# A nanobody against a DUF4258 protein from Caldiarchaeum subterraneum

The starting design was a 124-residue nanobody that lay with its CDR3 loop along a strand of the target, a DUF4258 domain-containing protein from Caldiarchaeum subterraneum.

Target sequence: MSIVFECRDFVGRRVILWLNNWRHILAKRPWVYEHRAKIIKAVEKPDMVLEGDLGELLAVKWFKGLLEGVYLVVVYRPLNGEGFIVTA

Starting nanobody: QVQLVESGGGSVQAGGSLRLSCAASGSTVSTLIMAWFRQAPGKGREGVAVIYRFTLYSDAVKGRFTISQDNAKNTLYLQMNSLKPEDTAMYYCAAMYDDGDAILFIYAETMDYWGQGTQVTVSS

Structure prediction before any mutation:
């Protein structure tokens, strides 16, 4: 299983995006392909982190430089054992 | 499919308050990512507030505006307090689907539905 990225979140938790998940996201939203670096930045250095009802984490980051600004939300969930995954 | 109709705009003096409403039909507001945008003359459309499983505010309105929704009335609200002349704009209700993706970009071009807008004018 191929990894698109692996990084550490704002408190050092391991976060992984698998290629199968990436392909699923891109099938719905192909334009996201050019924004992998923004996704990593949002996980590593979020402006806000929220916890969802099922224990997932929402890393929220605002990016300047687009016409209206963009909020990017990355939802990631605990992987059994160590780490978290970006899942659909 | 989904129709959004804003109301509650008007003229107010600086320091005043207004509450905008956005009546939705064709889908329930609780299943959508809902947002307010605004556009001042000669400027691009900018995000004001977002509500879904969380709330987000632009820096320009944080602490003064509150986004909320009433699921029983299928209505989105924007409570605007301590209004400034800089808040003068056409305010738009907007919505996008949450299709379950783990990565959400939320800005004007990602919105699936738009209302027609309601004018807010804040005088000195």
């Amino acid at each position: 299983m191929s990894i698109v990225f692996e990084c550490r979140d704002f408190v050092g938790r391991r976060v992984i995006l698998w290629l199968n998940n990436w392909r699923h996201i891109l099938a719905k939203r192909p334009w996201v392909y050019e924004h992998r670096a923004k996704i990593i930045k949002a996980v590593e250095k979020p402006d806000m982190v929220l916890e969802g009802d099922l224990g997932e984490l929402l890393a929220v980051k605002w990016f300047k430089g687009l016409l209206e600004g963009v909020y990017l939300v990355v939802v990631y969930r605990p992987l059994n054992g160590e780490g978290f995954i970006v899942t659909a | 499919q989904v129709q959004l109709v804003e109301s509650g705009g008007g003229s107010v003096q600086a320091g005043g308050s207004l509450r905008l409403s956005c009546a939705a039909s064709g889908s329930t507001v609780s299943t959508l990512i809902m947002a307010w945008f605004r556009q001042a003359p000669g400027k691009g459309r900018e995000g004001v507030a977002v509500i879904y499983r969380f709330t987000l505010y632009s820096d320009a309105v944080k602490g003064r505006f509150t986004i909320s929704q009433d699921n029983a009335k299928n209505t989105l609200y924007l409570q605007m307090n301590s209004l400034k002349p800089e808040d003068t704009a056409m305010y738009y209700c907007a919505a996008m689907y949450d299709d379950g993706d783990a990565i959400l970009f939320i800005y004007a071009e990602t919105m699936d539905y738009w209302g027609q807008g309601t004018q807010v004018t804040v005088s000195s």

Numbering runs sequentially along each chain, without an antibody scheme. All structures were modelled, and every effect on binding was computed from the modelled interface rather than measured.

The binder's Ala102, Leu104 and Ile106 made backbone hydrogen bonds with the target's Val75, Val73 and Tyr71. Between them, Ile103 and Phe105 reached toward the target's helices, while Asp99 and Asp101 formed salt bridges nearby. In CDR2, Phe54 and Leu56 covered hydrophobic strand residues. Each step was compared with the reference, the best design up to that point.

## Step 1: Tyr97 to His, Leu104 to Tyr, Phe105 to Trp

The binder's Tyr97 had no stable contact, Leu104 lay on the target's Val73, and Phe105 sat among Trp31, Val32, His35, Val70 and Leu72. The replacements were predicted to be a wash and were not kept. His97 stayed clear, Tyr104 preserved its predecessor's contacts, and Trp105 additionally reached the target's Ile39. The site apparently had room for a larger ring.

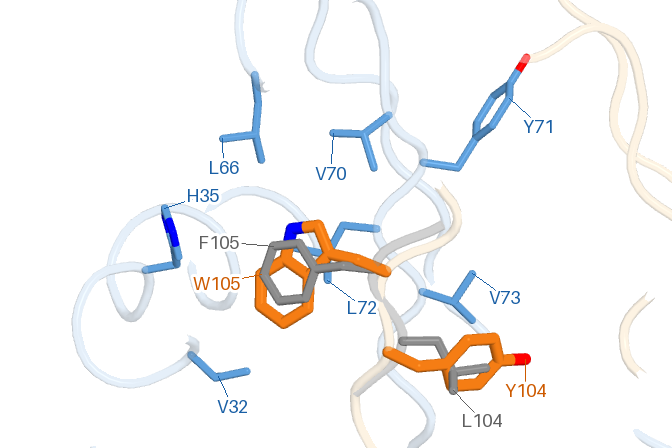
Phe105 to Trp and Leu104 to Tyr near the target's Val32, His35 and Val73, with old side chains gray, new ones orange and target residues blue. These views use one predicted model apiece and draw its polar contacts as dashes; some don't hold up in repeat predictions, and the text doesn't count them.

## Step 2: Ala102 to Phe, Ile103 to Gln

Ala102 rested against the target's Val86, and Ile103 against Ile25 and Ile39. With both replaced, predicted association was strongly disfavored relative to the reference. The binder could not be placed reliably. Crowding at 102 or a polar amide among hydrocarbon side chains at 103 might have been responsible.

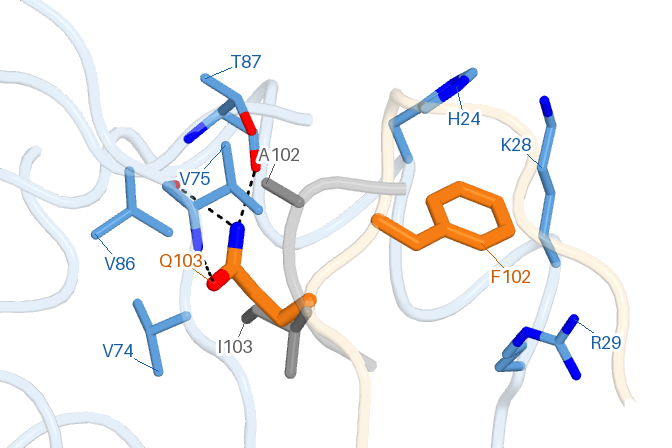
Ile103 to Gln and Ala102 to Phe with the target's Arg29, Val74, Val75 and Val86.

## Step 3: Phe105 to Leu

Phe105 bridged the target's helical Trp31, Val32 and His35 and its strand residues Val70 and Leu72. The computed verdict on leucine was a loss. No dependable pose emerged, but the result suggested that hydrophobicity alone could not substitute for the broad, flat ring.

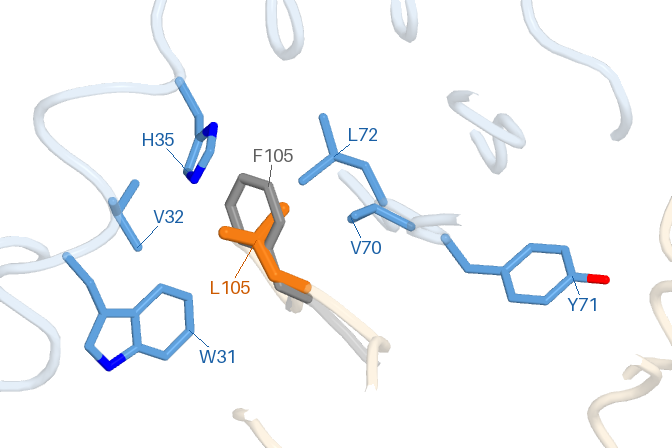
Phe105 to Leu among the target's Trp31, Val32, His35 and Leu72.

## Step 4: Ala102 to Ser, Asp112 to Lys

Ala102 paired with the target's Val75 and touched Val86, whereas Asp112 had no regular partner. Predicted binding held level, and the reference stayed. Ser102 retained the pairing and hydrogen-bonded to the Val86 backbone, while Lys112 found no partner. A small polar group evidently fitted, perhaps because its new bond offset the water it gave up.

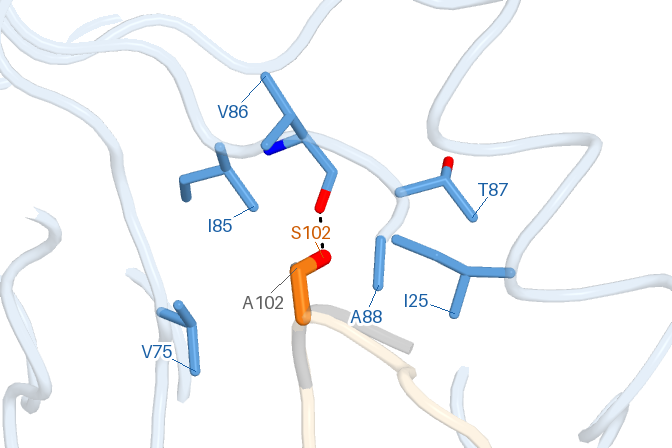
Ala102 to Ser beside the target's Val75, Val86 and Thr87.

## Step 5: Tyr97 to Asp, Asp101 to Asn, Phe105 to Thr

Tyr97 stood free, Asp101 formed salt bridges with the target's Lys28 and Arg29, and Phe105 lay between helix and strand. This combination was likely to make little difference to binding and was set aside.

Asp97 grazed Arg29, Asn101 lay against Arg29 and Ile25 and bonded to the latter's backbone, and Thr105 hydrogen-bonded to Trp31. The binder's Ala102 exchanged its Val86 contact for a hydrogen bond to Thr87, and Ile103 gained Val32 and Val74. These adjustments may have compensated for the missing ring and charge pairs.

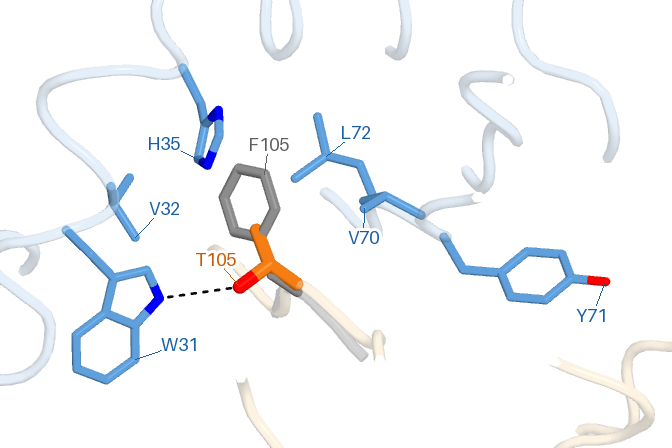
Phe105 to Thr with the target's Trp31, Val32 and His35.

## Step 6: Ile103 to Ser

Ile103 nestled against the target's Ile25 and Ile39. For the serine variant, modelled association fell far below that of the reference, and the pose became uncertain. A short polar side chain probably left this hydrophobic hollow unfilled, in keeping with the earlier result for the variant carrying glutamine.

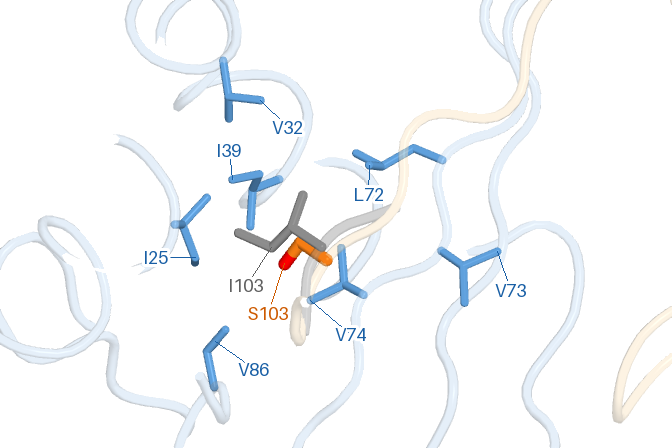
Ile103 to Ser amid the target's Ile25, Val32, Ile39 and Val74.

## Step 7: Phe54 to Ile, Ile103 to Val, Phe105 to Tyr

Phe54 covered the target's Leu50 and Leu58, Ile103 met Ile25 and Ile39, and Phe105 adjoined Trp31 and His35. Together the replacements were computed to be a loss. Each preserved some of the original chemistry, yet no trustworthy pose resulted, and the step could not identify which was responsible.

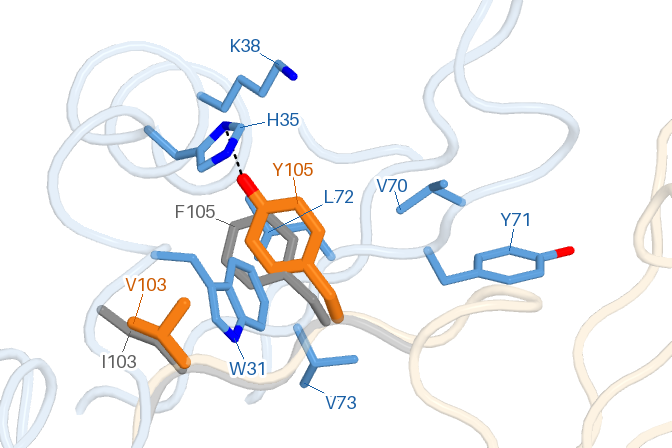
Phe105 to Tyr and Ile103 to Val near the target's Trp31, His35 and Leu72.

## Step 8: Phe54 to Ile

Here the binder's ring over the target's Leu50 and Leu58 was replaced alone. Predicted binding improved, and this became the reference. Ile54 touched only Leu50, and the binder's Leu104 lost its side-chain contact with Val73, so the contacts did not explain the gain. The result did point to position 103 or 105 as the source of the previous loss.

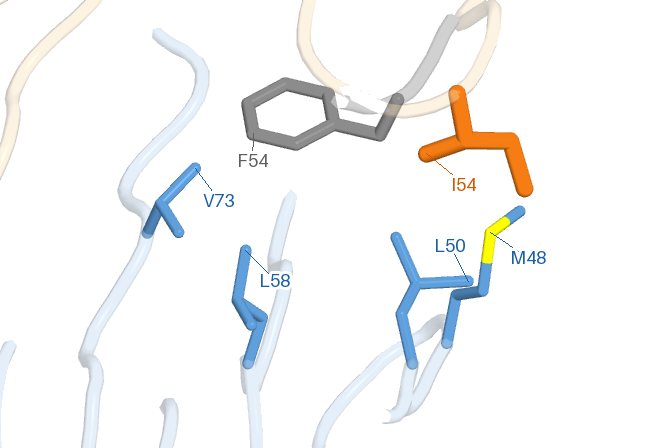
Phe54 to Ile over the target's Met48, Leu50, Leu58 and Val73.

## Step 9: Ser58 to Arg, Tyr107 to Gly

In the new reference, Ser58 only brushed the target's Tyr71, and Tyr107 leaned on Val70. The pair was likely an improvement in binding, and both were carried forward. Arg58 lay against the target's Trp62, while Gly107 skimmed Gly69 and Val70. Arginine suits aromatic surfaces, and glycine may have let the loop turn more easily, but their contributions were not separated.

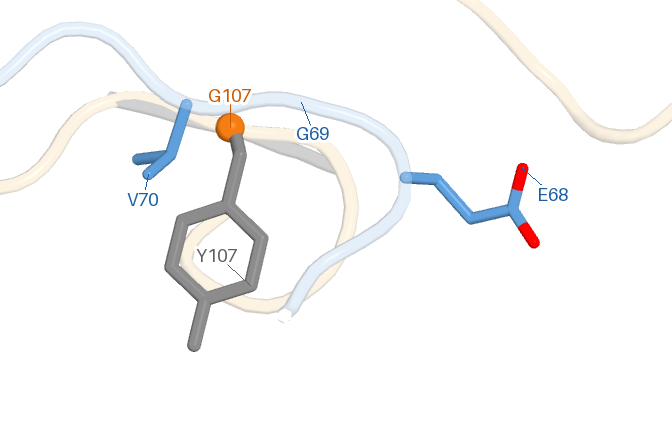
Tyr107 to Gly beside the target's Glu68, Gly69 and Val70.

## Step 10: Gly100 to Ala, Ile106 to Val, Gly107 to Leu

Gly100 lightly touched the target's Thr87 and Ala88, Ile106 paired with Tyr71, and Gly107 skimmed Gly69 and Val70. This variant's predicted association was heavily disfavored against the reference. Ala100 and Val106 kept the old contacts, and Leu107 even added packing against Leu67 and Val70. Losing the backbone freedom of glycine may have outweighed that added surface.

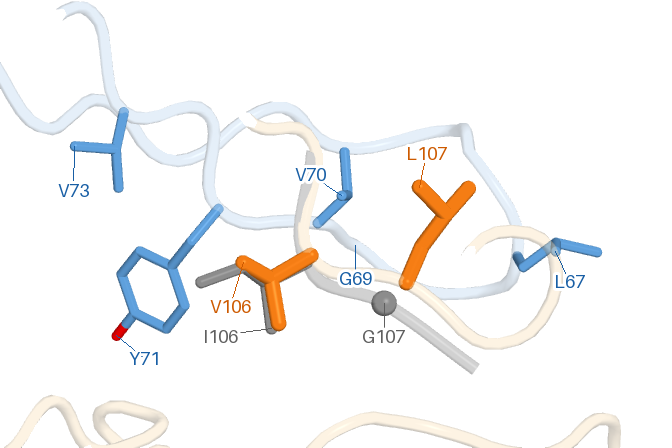
Ile106 to Val and Gly107 to Leu along the target's Leu67, Val70 and Tyr71.

## Step 11: Phe105 to Tyr

Phe105 still lay among the target's Trp31, Val32, His35, Val70 and Leu72. Adding a hydroxyl to its ring drew a computed verdict of a large loss. Tyr105 gained Leu67 but lost Val32, and formed no hydrogen bond with the target. Since tryptophan had been tolerated, an awkwardly placed hydroxyl seemed a likelier cause than size.

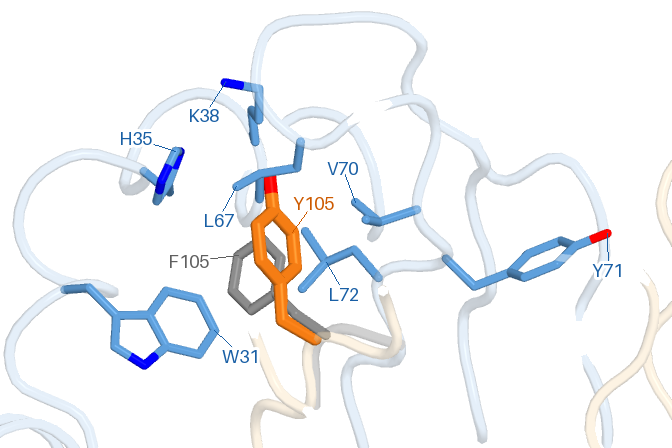
Phe105 to Tyr among the target's Trp31, His35, Leu67 and Leu72.

## Step 12: Ile106 to Val

Ile106 engaged the target's Tyr71 through its backbone. With the side chain one carbon shorter, predicted binding worsened. Val106 maintained the pairing, and the binder's Arg58 gained a backbone hydrogen bond to Tyr71. The contacts therefore offered no explanation, although isoleucine may have supported the loop's own shape.

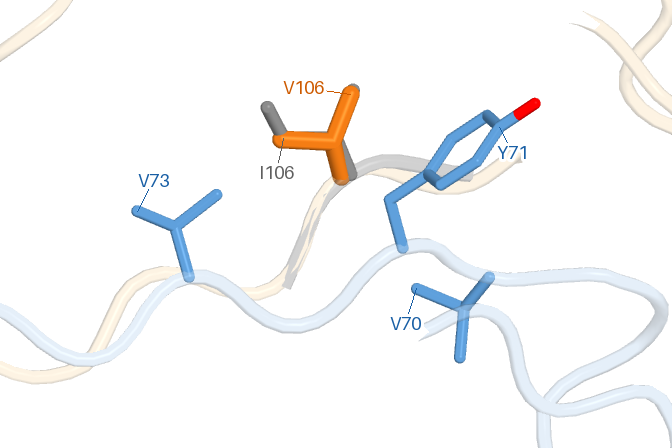
Ile106 to Val beside the target's Val70, Tyr71 and Val73.

## Step 13: Leu104 to Phe, Gly107 to Pro

Leu104 was backbone-paired with the target's Val73, and Gly107 passed close to Gly69 and Val70. These replacements were likely a major setback for binding, and they left no credible pose. An aromatic residue at 104 had been tolerated earlier, so suspicion fell on proline, which restricts the backbone, though it was not tested alone.

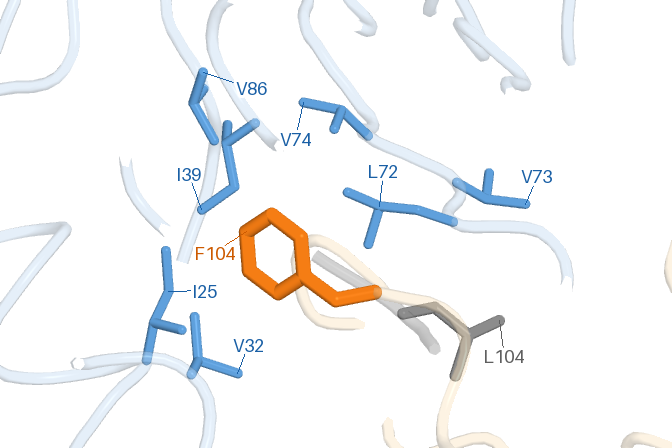
Leu104 to Phe with the target's Leu72, Val73 and Val74.

## Step 14: Ala102 to Asp, Phe105 to Ile

Ala102 now sat against the target's Ile85 and Val86, while Phe105 spanned helix and strand. Modelled association for the variant was much poorer than for the reference. Asp102 kept the Val75 pairing but turned to Thr87 and Ala88, bonding to their backbone. Ile105 retained Val32, Val70 and Leu72 but lost Trp31 and His35. Either a partly buried charge or the lost ring contacts could have been costly.

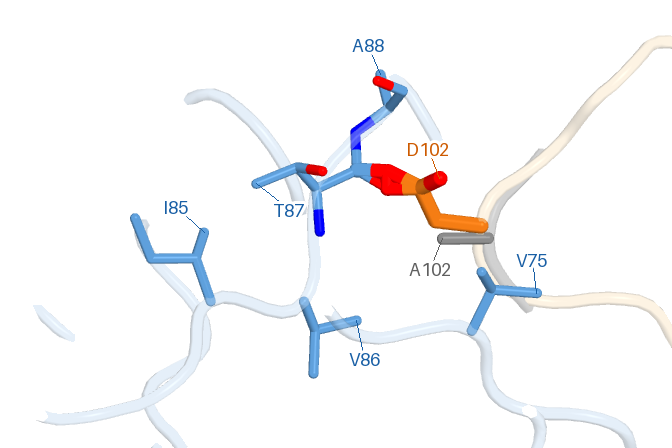
Ala102 to Asp beside the target's Val75, Val86, Thr87 and Ala88.

## Step 15: Ala102 to Leu, Phe105 to His

The same binder positions were changed again, one beside the target's Ile85 and Val86, the other beside Trp31 and Leu72. The computed verdict was a severe loss, with no settled pose. Leucine may have been too bulky where alanine and serine fitted, and histidine may have covered the largely hydrophobic site poorly.

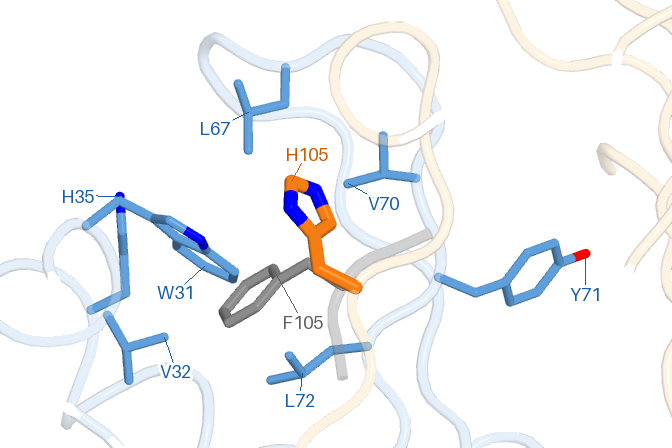
Phe105 to His among the target's Trp31, Val32, His35 and Leu72.

## Step 16: Leu56 to Ser, Gly100 to Leu

Leu56 covered the target's Met48, Val60 and Tyr71, and Gly100 grazed Thr87 and Ala88. Predicted binding worsened sharply. Ser56 touched and hydrogen-bonded to Tyr71 but no longer reached Met48 or Val60, while Leu100 gained nothing. Uncovering the hydrophobic patch was a plausible cause, as was the loss of glycine.

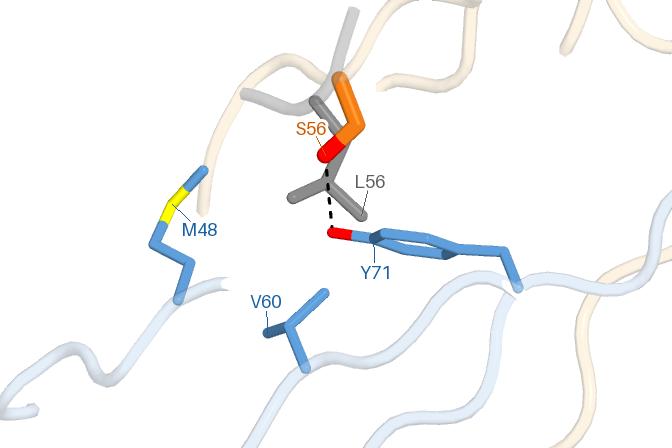
Leu56 to Ser over the target's Met48, Val60 and Tyr71.

## Step 17: Tyr52 to Gly, Ala108 to Arg, Asp112 to Lys

None of these binder residues had a lasting contact with the target. Their joint replacement was predicted to be an improvement and became the reference. Arg108 formed a salt bridge with the target's Glu68, while Gly52 and Lys112 stayed unengaged.

Elsewhere, the binder's Ile54 reached Val73, Ile103 made a backbone hydrogen bond to Arg29, and Glu109 met Glu68. Contacts were lost between the binder's Arg53 and Glu56, Tyr57 and Tyr71, and Phe105 and Val70. The new charge pair was an attractive explanation, but it was never isolated.

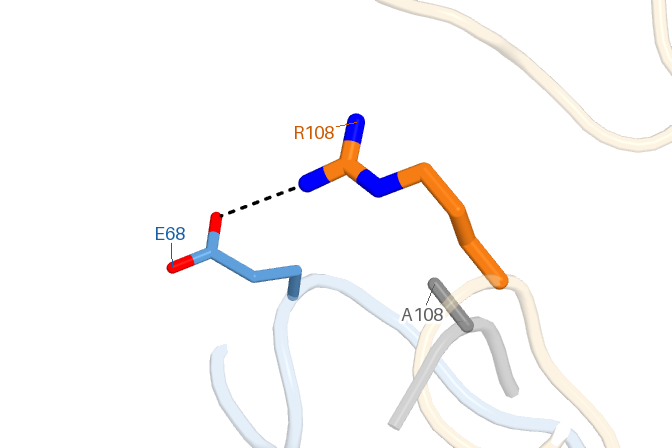
Ala108 to Arg beside the target's Glu68.

## The resulting design

The best design overall came from step 17 and carried Gly52, Ile54, Arg58, Gly107, Arg108 and Lys112. Its interface was modelled with confidence, and its predicted binding far exceeded that of the starting design.

Final nanobody: QVQLVESGGGSVQAGGSLRLSCAASGSTVSTLIMAWFRQAPGKGREGVAVIGRITLYRDAVKGRFTISQDNAKNTLYLQMNSLKPEDTAMYYCAAMYDDGDAILFIGRETMKYWGQGTQVTVSS

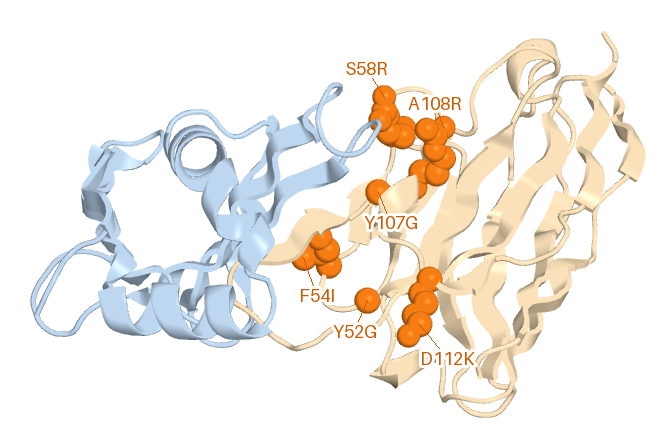
The final complex, with the target pale blue, the binder pale orange and side chains that differ from the start as orange spheres.

## What the target wants from a binder

The predictions favored a CDR3 whose positions 102, 104 and 106 paired by backbone with the target's Val75, Val73 and Tyr71. Position 102 suited a small residue, alanine or serine, and 103 suited isoleucine against the target's Ile25 and Ile39. Phenylalanine was the dependable choice at 105, beside Trp31, Val32, His35 and Leu72, with tryptophan and threonine tolerated in combination with other replacements. At 106, isoleucine was preferred to valine.

Around this core, the predictions favored Ile54 and Leu56 over the target's hydrophobic strands, with Asp101 retained opposite Arg29. Arg58 with Gly107, and Arg108 opposite Glu68 with Gly52 and Lys112, were favored as groups.

Single replacements argued against serine at 103 and leucine or tyrosine at 105. Less conclusively, the combined ones argued against bulk or charge at 102, serine at 56, and giving up glycine at 100 or 107.